Engineer: We're looking at an antibody Fv against a bacterial rhodanese domain-containing protein. Residues are numbered sequentially along each chain.
Target sequence: MHKTISTEELKKKLDARGADFILVDVLSKEKYAARHVPGAKNIPETPDYAKTFEAALQVPKETEIAVYCSSSTCHASVRAADTLEKAGYTNVLHYKDGIAGWEQAGLAFTPAE
Starting heavy and light chains: VH: QVQLVQSGAEVKKPGSSVKVSCKASGYTFTAYPMHWVRQAPGQGLEWIGYIFLVLDEIEYNQKFKDKATITADESTNTAYMELSSLRSEDTAVYYCARNGYGLAYWGQGTLVTVSS VL: DIQMTQSPSTLSASVGDRVTITCSASSSVRFLHWYQQKPGKAPKLLIYTRSRLQSGVPARFSGSGSGTEFTLTISSLQPDDFATYYCHQYFYLPYTFGQGTKVEVK

Here is the predicted structure of the unmutated complex.
């Protein structure tokens, strides 16, 4: 069972622009390019996700990381969170509501429309 | 142990092109981004772009998007950067670098000199 | 683009001095790294993620700061430390370097 983060908590962390918080969108490159939560890094789900993630970010395992996908019914983000925890990342959060939750809160995406 | 070995120095005329190579060993070539960085004589470091094969991803600094073309050959573990329409201000040392925490592994550099 | 401005551009110092180099970002950055470069050589990573020492780097080097203001400190300058130092942000594209700080013999 993964720790979760709400839309309000996520917005607060992103607004603070803290050096140690990372937001990861696990959706395809195409979906990320179409729209994503501002400040998110795209690391699409791959067969060896923990290895790809480590290579992409190269951050300490205690780094605070939130992962998300399209909605609370999207399983890619929970799989990603589970994989990262098993690989030794100690501070993984699941943004369960994802794109849908961000939209429901009326918050802006990148790219802006 | 990670090694990045670059092609030798080049002297080129304005308007021509050059392709610099970076042969990697000691790690799974496709699994990590390969970066390119330039340093003009007496100047600082500038990031050009990277190629990250496992994600099918190539990214450029917009300053260099029309100047540099980054490619790779998985069969030879070699990254390439081609510079087109060379001008005298393109004279620089060009480095390849692989990430770790930061840019942890660097090639020896390739001097490209553009002169009439 | 996030601009990284180092201060000073050149610093004259003697062996044993405490040396401080600053790096200012035009907006908040997440990953700030420091590199050392000697003439004719490739850069060498010293500090990653603001304050973490790369393997093999002497303990006299330290990094600090957050947000937009960062420092590299050499607690007691050694002969091997005369070089040019660069800061580098590695999260927001394009990844940008500071212009460099040359530390030279007084």
């Amino acid at each position: 069972m993964h720790k979760t983060i709400s839309t309000e908590e996520l917005k607060k962390k992103l607004d603070a622009r803290g050096a140690d918080f990372i937001l990861v969108d696990v959706l395809s490159k195409e979906k990320y390019a179409a729209r994503h939560v501002p400040g998110a890094k795209n690391i699409p789900e791959t067969p060896d996700y923990a290895k790809t993630f480590e290579a992409a970010l190269q951050v300490p395992k205690e780094t605070e990381i939130a992962v998300y996908c399209s909605s609370s019914t999207c399983h890619a983000s929970v799989r990603a969170a589970d994989t990262l925890e098993k690989a030794g990342y100690t501070n993984v959060l699941h943004y369960k509501d994802g794109i849908a939750g961000w939209e429901q809160a009326g918050l802006a995406f990148t790219p802006a429309e | 142990q990670v090694q990045l070995v670059q092609s030798g120095a080049e002297v080129k005329k304005p308007g021509s092109s050059v392709k610099v190579s970076c042969k990697a060993s000691g790690y799974t070539f496709t699994a990590y981004p390969m970066h390119w960085v330039r340093q003009a004589p007496g100047q600082g470091l500038e990031w050009i772009g990277y190629i990250f094969l496992v994600l099918d991803e190539i990214e450029y600094n917009q300053k260099f998007k029309d100047k540099a073309t980054i490619t790779a050959d998985e069969s030879t573990n070699t990254a390439y950067m081609e510079l087109s329409s060379l001008r005298s201000e393109d004279t620089a040392v060009y480095y390849c670098a692989r990430n770790g925490y930061g840019l942890a592994y660097w090639g020896q550099g390739t001097l490209v000199t553009v002169s009439s | 683009d996030i601009q990284m401005t180092q201060s000073p551009s050149t610093l004259s110092a003697s062996v044993g001095d405490r040396v401080t180099i600053t790096c200012s970002a035009s907006s908040s950055v997440r990953f700030l790294h420091w590199y050392q470069q000697k003439p004719g050589k490739a850069p060498k990573l010293l500090i990653y993620t603001r304050s973490r020492l790369q393997s093999g780097v002497p303990a006299r080097f330290s990094g600090s700061g957050s947000g937009t203001e960062f420092t590299l400190t050499i607690s007691s300058l050694q002969p091997d430390d005369f070089a040019t130092y660069y800061c580098h942000q590695y999260f927001y594209l394009p990844y940008t370097f500071g212009q460099g700080t040359k530390v030279e013999v007084k």
What does the site look like?

Analyst: It's a mixed surface. Strand residues F21 and I22, with L57 and V59 from a loop, offer greasy patches. Helix residues T52, A55 and A56 are small, so a binder side chain can lie close to them. Around these sit charges: K29, K41, K51 and K61 are positive, E54 and E62 negative. All of this, poses and outcomes alike, is computed from how a model rates the interface; nothing is measured, and whether any of these designs really binds is unknown.

Engineer: Start with four substitutions together: heavy P33R, heavy L55M, heavy N99F and light F31Y. Do they strengthen or weaken the predicted complex with the target?

Analyst: They weaken it, by a large predicted margin, so the starting design remains the running best. There, heavy L55 in CDR-H2 packs against target P44 and T52, heavy N99 in CDR-H3 hydrogen-bonds to the backbone of A55, and light F31 in CDR-L1 covers I22 and V59. Heavy P33 has little contact. The model can't place the variant reliably, so its new contacts are unreadable. With four changes at once, no single one can be blamed.

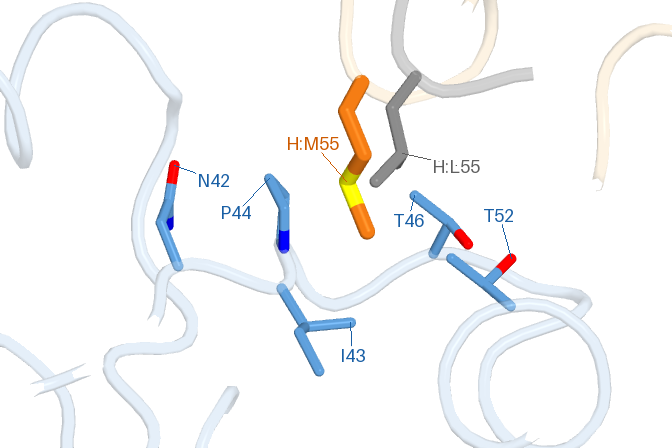
Close-up of heavy L55M near target N42, I43, P44, T46 and T52, with the old side chain in gray, the new one in orange and the target's residues in blue. Throughout, dashed lines are the polar contacts of just the one model drawn; the text counts only contacts that most of the models share.

Engineer: Next trial: heavy Y32H, heavy F52Y, heavy N99Y and light R50K. Would that variant bind the target less well than the running best?

Analyst: Yes, much less well, by prediction, and none of the four is kept. Heavy Y32 and F52 both pack on target A55, F52 reaching A56 too, while light R50 in CDR-L2 forms a salt bridge with D20. Lysine could in principle keep that charge pairing, but the variant's pose is too uncertain to show whether it does. The contacts don't say which change does the harm.

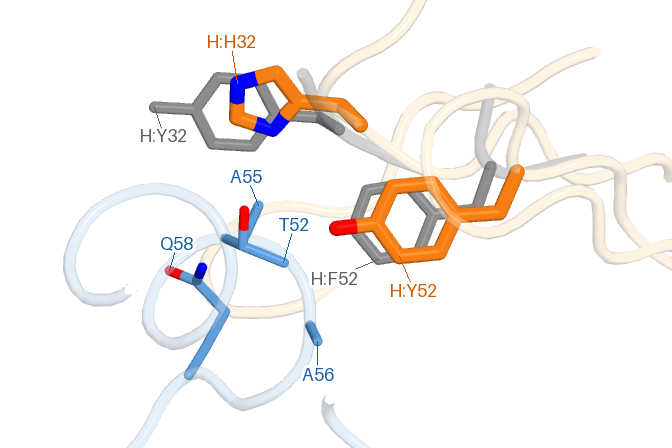
Close-up of heavy F52Y and heavy Y32H with target T52, A55, A56 and Q58.

Engineer: Now a single substitution, light R30Y. What happens to predicted affinity for the target?

Analyst: Affinity is predicted to fall sharply, so R30 stays. This CDR-L1 arginine only grazes target A19, F21 and I22, so the contacts alone don't explain so large a drop. One inference is that a long, positively charged chain suits this edge better than a bulky neutral ring. The variant has no dependable pose to test that against.

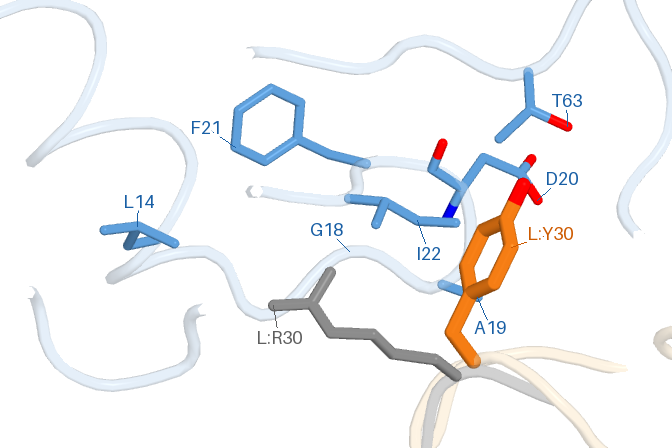
Close-up of light R30Y, the variant laid onto the earlier design's pose, with target L14, G18, A19, D20, F21, I22 and T63.

Engineer: I'm worried heavy Y101H might wreck binding. Should I be?

Analyst: Yes, binding is predicted to worsen greatly, and the tyrosine is retained. Heavy Y101, in CDR-H3, packs on target Q58 and V59. Histidine has a smaller, more polar ring, which probably covers that pair less well. What it touches instead can't be read with any confidence.

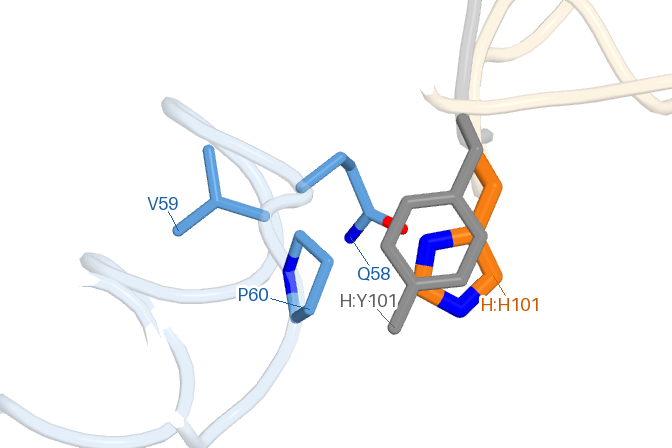
Close-up of heavy Y101H with target Q58, V59 and P60.

Engineer: Does heavy Y32F leave the predicted affinity intact?

Analyst: No, affinity is predicted to drop, plainly though not drastically. The running best is unchanged. Heavy Y32 in CDR-H1 packs on target A55, and phenylalanine keeps the ring while losing only the hydroxyl. The inference is that the hydroxyl matters here, although the contacts of the running best show no hydrogen bond from it, and the variant's pose is unsure.

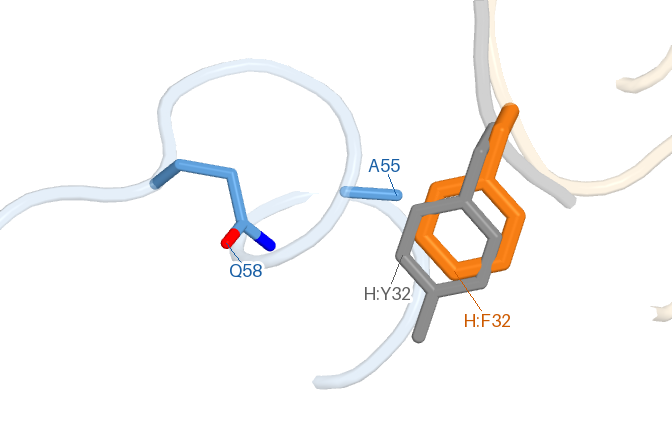
Close-up of heavy Y32F with target A55 and Q58.

Engineer: Same position, heavy Y32L. Does it strengthen or weaken the modelled complex?

Analyst: It weakens it, and by a large predicted margin, so Y32 holds its place. Leucine is still greasy, but it gives up both the aromatic ring and the hydroxyl that tyrosine brings to target A55. Losing both plausibly costs more than losing the hydroxyl alone. No trustworthy contacts emerge for the leucine.

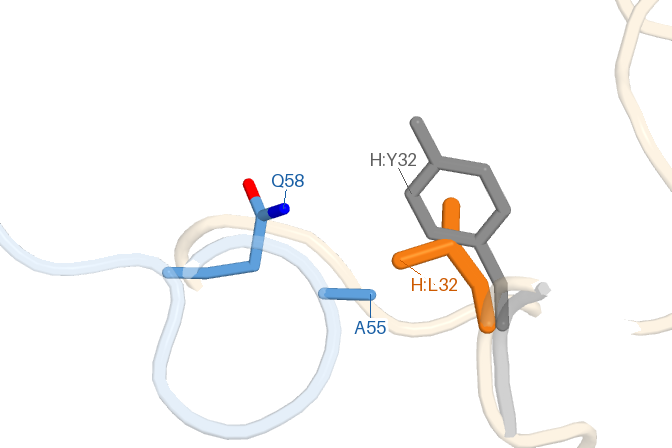
Close-up of heavy Y32L, the variant laid onto the earlier design's pose, with target A55 and Q58.

Engineer: And heavy L55V: would it bind the target less well than the running best?

Analyst: Yes, far less well, according to the prediction; L55 remains. This CDR-H2 leucine packs on target P44 and T52. Valine is also greasy but shorter, so it probably fills the space between them less fully. The model gives no firm placement for it.

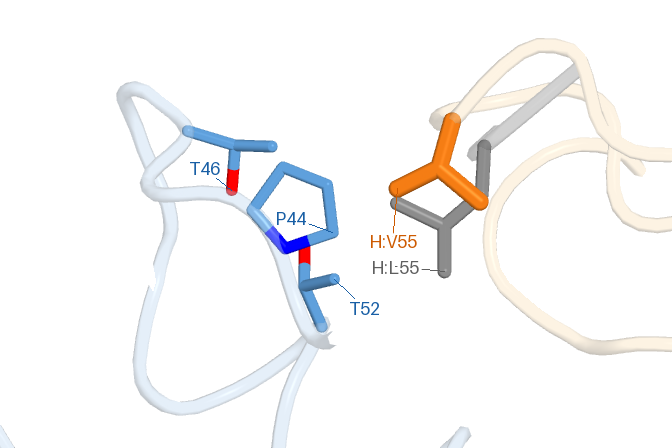
Close-up of heavy L55V with target P44, T46 and T52.

Engineer: What happens to predicted affinity when heavy F52W is introduced?

Analyst: Affinity is predicted to rise, a plain gain, and W52 is carried forward in a new running best. F52 packs on target A55 and A56; tryptophan keeps both and adds T52. The likely reason is its larger aromatic surface, lying over small residues that leave room for it. Elsewhere, heavy E57 now packs on K29, heavy E59 forms a salt bridge with K29, and light F91 reaches L57.

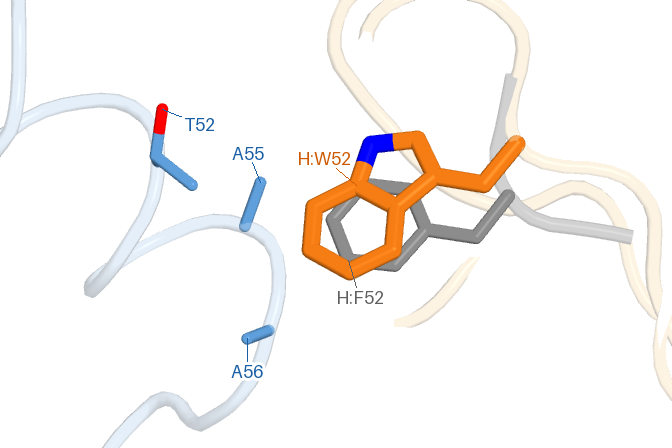
Close-up of heavy F52W with target T52, A55 and A56.

Engineer: On that design, I'm worried light R50Q might wreck binding. Should I be?

Analyst: Yes, binding is predicted to be much worse, so R50 is kept. The arginine's salt bridge with target D20 needs a positive charge, and glutamine is neutral. That loss may contribute, but whether it accounts for so large a drop is unclear, since the variant's pose is unreliable.

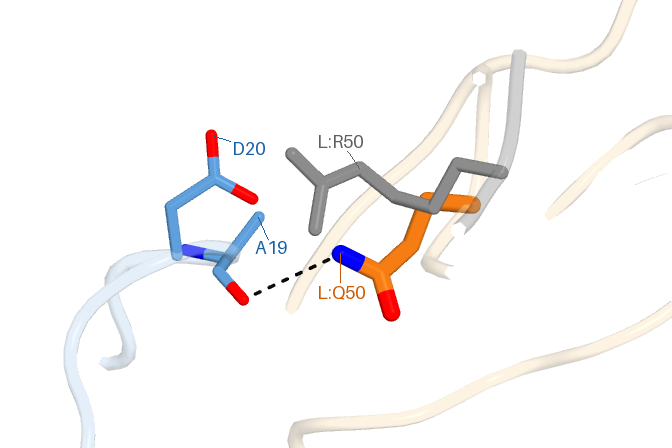
Close-up of light R50Q with target A19 and D20.

Engineer: Back to CDR-H1. Does heavy Y32G leave the predicted affinity intact?

Analyst: No, affinity is predicted to drop steeply, and the running best stands. In it, Y32 packs on target K51 and A55 and also hydrogen-bonds to E54. Glycine has no side chain, so it can supply none of this. That fits the losses seen with phenylalanine and leucine, which each removed part of what tyrosine offers.

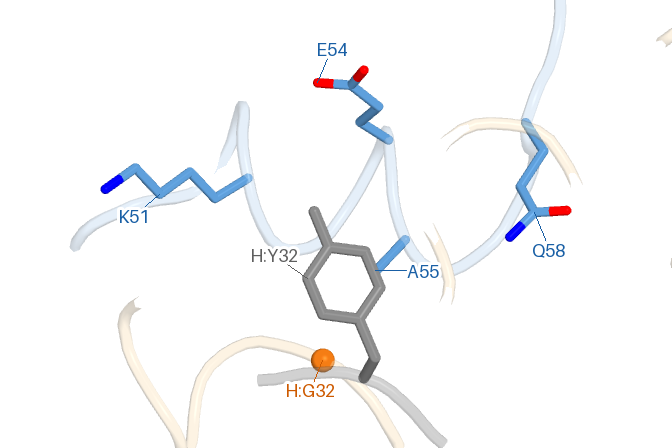
Close-up of heavy Y32G with target K51, E54, A55 and Q58.

Engineer: Does light F91E strengthen or weaken the predicted complex?

Analyst: It weakens it, again by a large predicted margin, and F91 stays. This CDR-L3 phenylalanine packs on target I22, K41 and L57, while its backbone hydrogen-bonds to K41. Glutamate might be expected to suit the lysine, but it is charged and not aromatic, so it is probably a poor match for I22 and L57. Its actual contacts are not resolved.

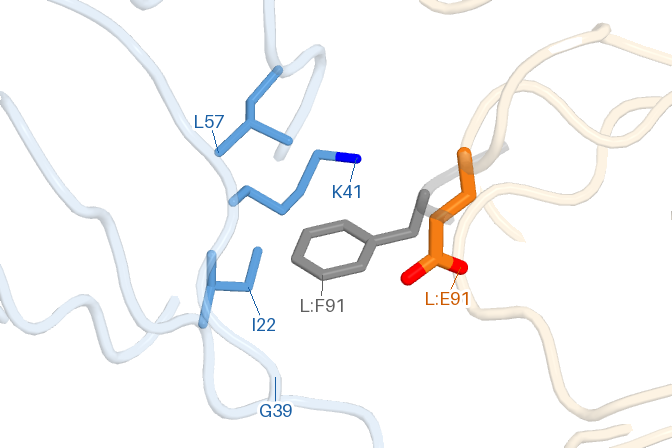
Close-up of light F91E with target I22, G39, K41 and L57.

Engineer: Another group: heavy Y32D, heavy G100S, light F31L and light R52K. Would this variant bind the target less well than the running best?

Analyst: Yes, much less well, by prediction, and all four are dropped. The group disturbs Y32's contacts with target K51, E54 and A55, F31's packing on I22 and V59, and R52's salt bridge with E62. Heavy G100 only brushes Q58. The earlier trials make Y32D a suspect, but this one doesn't isolate it, and the pose is no help.

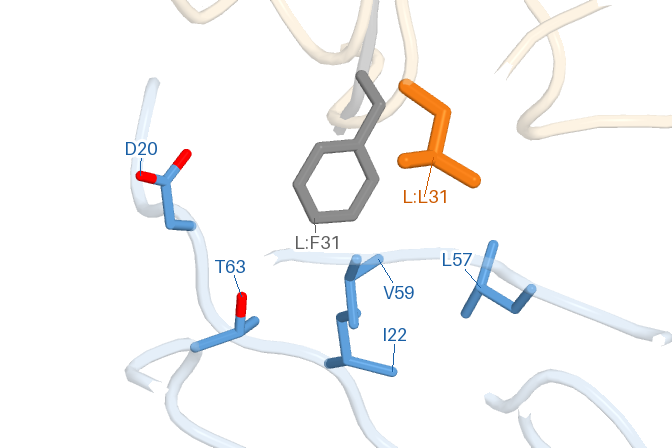
Close-up of light F31L, the variant laid onto the earlier design's pose, with target D20, I22, L57, V59 and T63.

Engineer: What happens to predicted affinity with heavy Y32H, heavy G100R, light T49L and light F91M together?

Analyst: Affinity is predicted to fall a long way, leaving the running best as it was. Two well-connected aromatics change at once: heavy Y32, and light F91 on target I22, K41 and L57. Methionine is greasy but has no ring. Heavy G100 and light T49 make only marginal contact, with Q58 and P60. The damage can't be divided among the four.

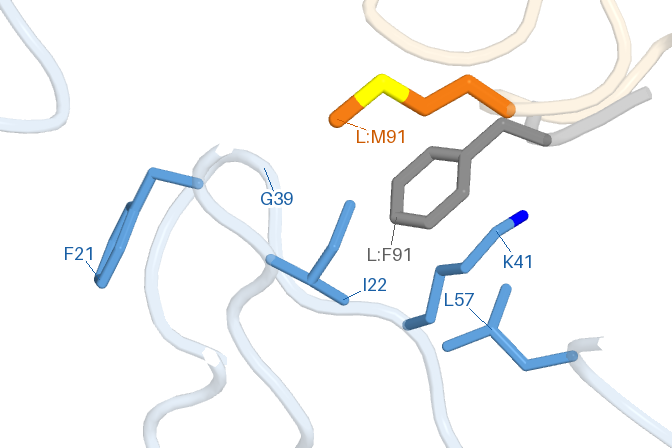
Close-up of light F91M with target F21, I22, G39, K41 and L57.

Engineer: I'm worried heavy L55T might wreck binding. Should I be?

Analyst: Yes, a large loss of binding is predicted, so leucine stays. In the current pose L55 touches target P44, T46 and T52 only lightly, which makes the size of the drop hard to explain from contacts. Threonine is shorter and more polar; like valine, it probably fills this spot less well.

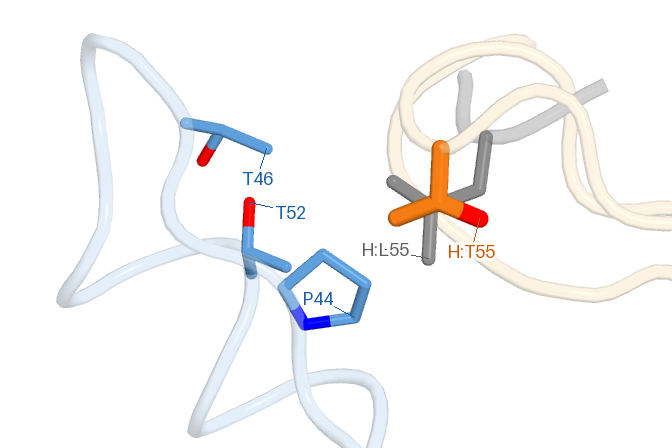
Close-up of heavy L55T with target P44, T46 and T52.

Engineer: Now heavy I58Y, heavy N99D, heavy G100I and light T49S. Does that leave the predicted affinity intact?

Analyst: No, affinity is predicted to drop heavily, and nothing is carried forward. Only N99 has a firm contact to lose, its hydrogen bond to the backbone of target A55. Heavy I58, heavy G100 and light T49 barely meet K29, Q58 and P60 respectively. Aspartate adds a negative charge near E54, which may not help, but the group hides each member's share.

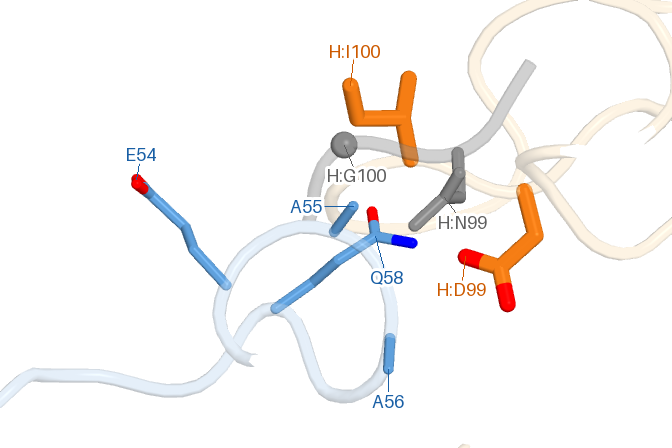
Close-up of heavy N99D and heavy G100I with target E54, A55, A56 and Q58.

Engineer: Light R30K, on its own: does it strengthen or weaken the modelled complex?

Analyst: It strengthens it, a plain predicted gain, and K30 joins W52 in the new running best. The arginine hydrogen-bonds to the backbone of target F21; the lysine does that and also bonds to the backbone of G18. Both are long and positively charged, unlike the tyrosine tried here earlier, so the site seems to favor that character.

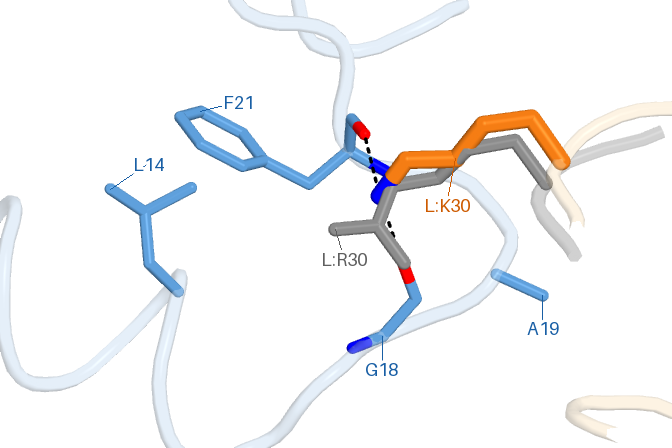
Close-up of light R30K with target L14, G18, A19 and F21.

Engineer: Four more on that design: heavy A31D, heavy N99T, light F31Y and light R50T. Would this variant bind the target less well than the running best?

Analyst: No, it is predicted to bind better, a plain gain, and all four are kept. Heavy D31 adds a salt bridge to target K51, a natural pairing of opposite charges. Light Y31 hydrogen-bonds to the backbone of Q58 and packs on Q58 and V59, though it gives up I22 and L57.

There are costs: T99 only skims A55 and Q58, T50 has no lasting contact where R50 paired with D20, and light Y92 loses G39. Elsewhere, heavy Y101 gains a hydrogen bond to E54, and the backbone of heavy G100 bonds to Q58. The gain belongs to the group; no member can claim it.

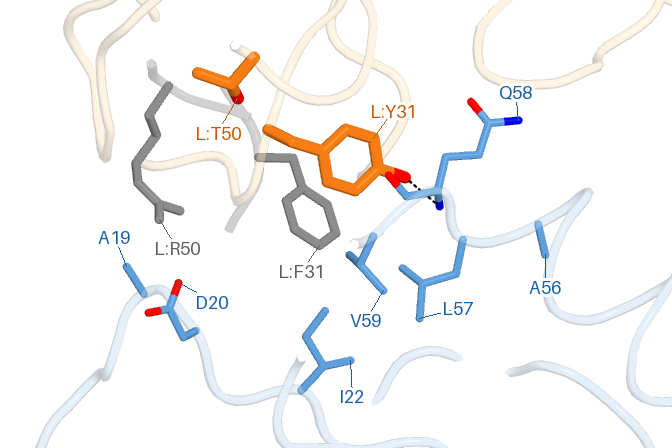
Close-up of light F31Y and light R50T with target A19, D20, I22, A56, L57, Q58 and V59.

Engineer: So which design finishes as the overall best?

Analyst: That last one, with heavy A31D, F52W and N99T and light R30K, F31Y and R50T. It is predicted to be far better than the start, with a confidently modelled interface.
Final heavy and light chains: VH: QVQLVQSGAEVKKPGSSVKVSCKASGYTFTDYPMHWVRQAPGQGLEWIGYIWLVLDEIEYNQKFKDKATITADESTNTAYMELSSLRSEDTAVYYCARTGYGLAYWGQGTLVTVSS VL: DIQMTQSPSTLSASVGDRVTITCSASSSVKYLHWYQQKPGKAPKLLIYTTSRLQSGVPARFSGSGSGTEFTLTISSLQPDDFATYYCHQYFYLPYTFGQGTKVEVK

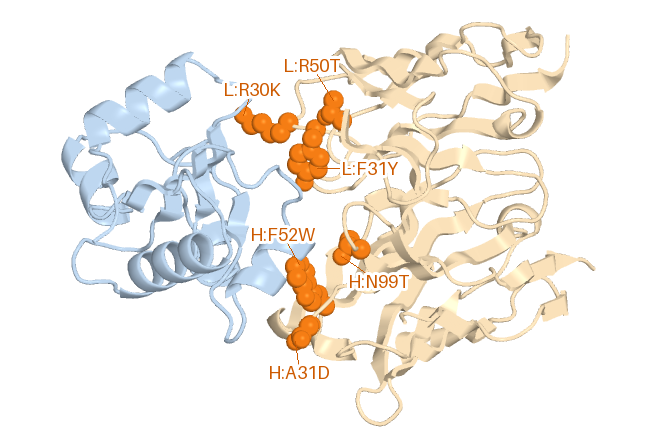
The whole final complex, with the target in pale blue, the binder in pale orange and the side chains that differ from the start as orange spheres.

Engineer: What does this target want from a binder?

Analyst: The predictions favor aromatic side chains at the core. At heavy 52, a broad tryptophan suits the small surface of target T52, A55 and A56. Heavy 32 should stay tyrosine: phenylalanine, leucine and glycine each fare worse alone. Tyrosine also beats histidine at heavy 101, beside Q58 and E54. Light 91 favors phenylalanine against I22, K41 and L57, and glutamate there is best avoided.

Heavy 55 favors leucine near P44, T46 and T52; shorter valine and threonine both lose. Light 30 favors a long positive chain, lysine over arginine, near the backbone of G18, and not tyrosine.

Other lessons are less certain. An acid at heavy 31 makes sense opposite K51, but it arrived in a group. Light Y31 appears in both a losing group and a winning one, so its value may depend on its partners. At light 50, glutamine alone is costly, yet threonine is accepted in company, so the salt bridge to D20 isn't strictly required. Heavy G100 is safest left alone: serine, arginine and isoleucine appear there only in losing groups, though none was tested singly.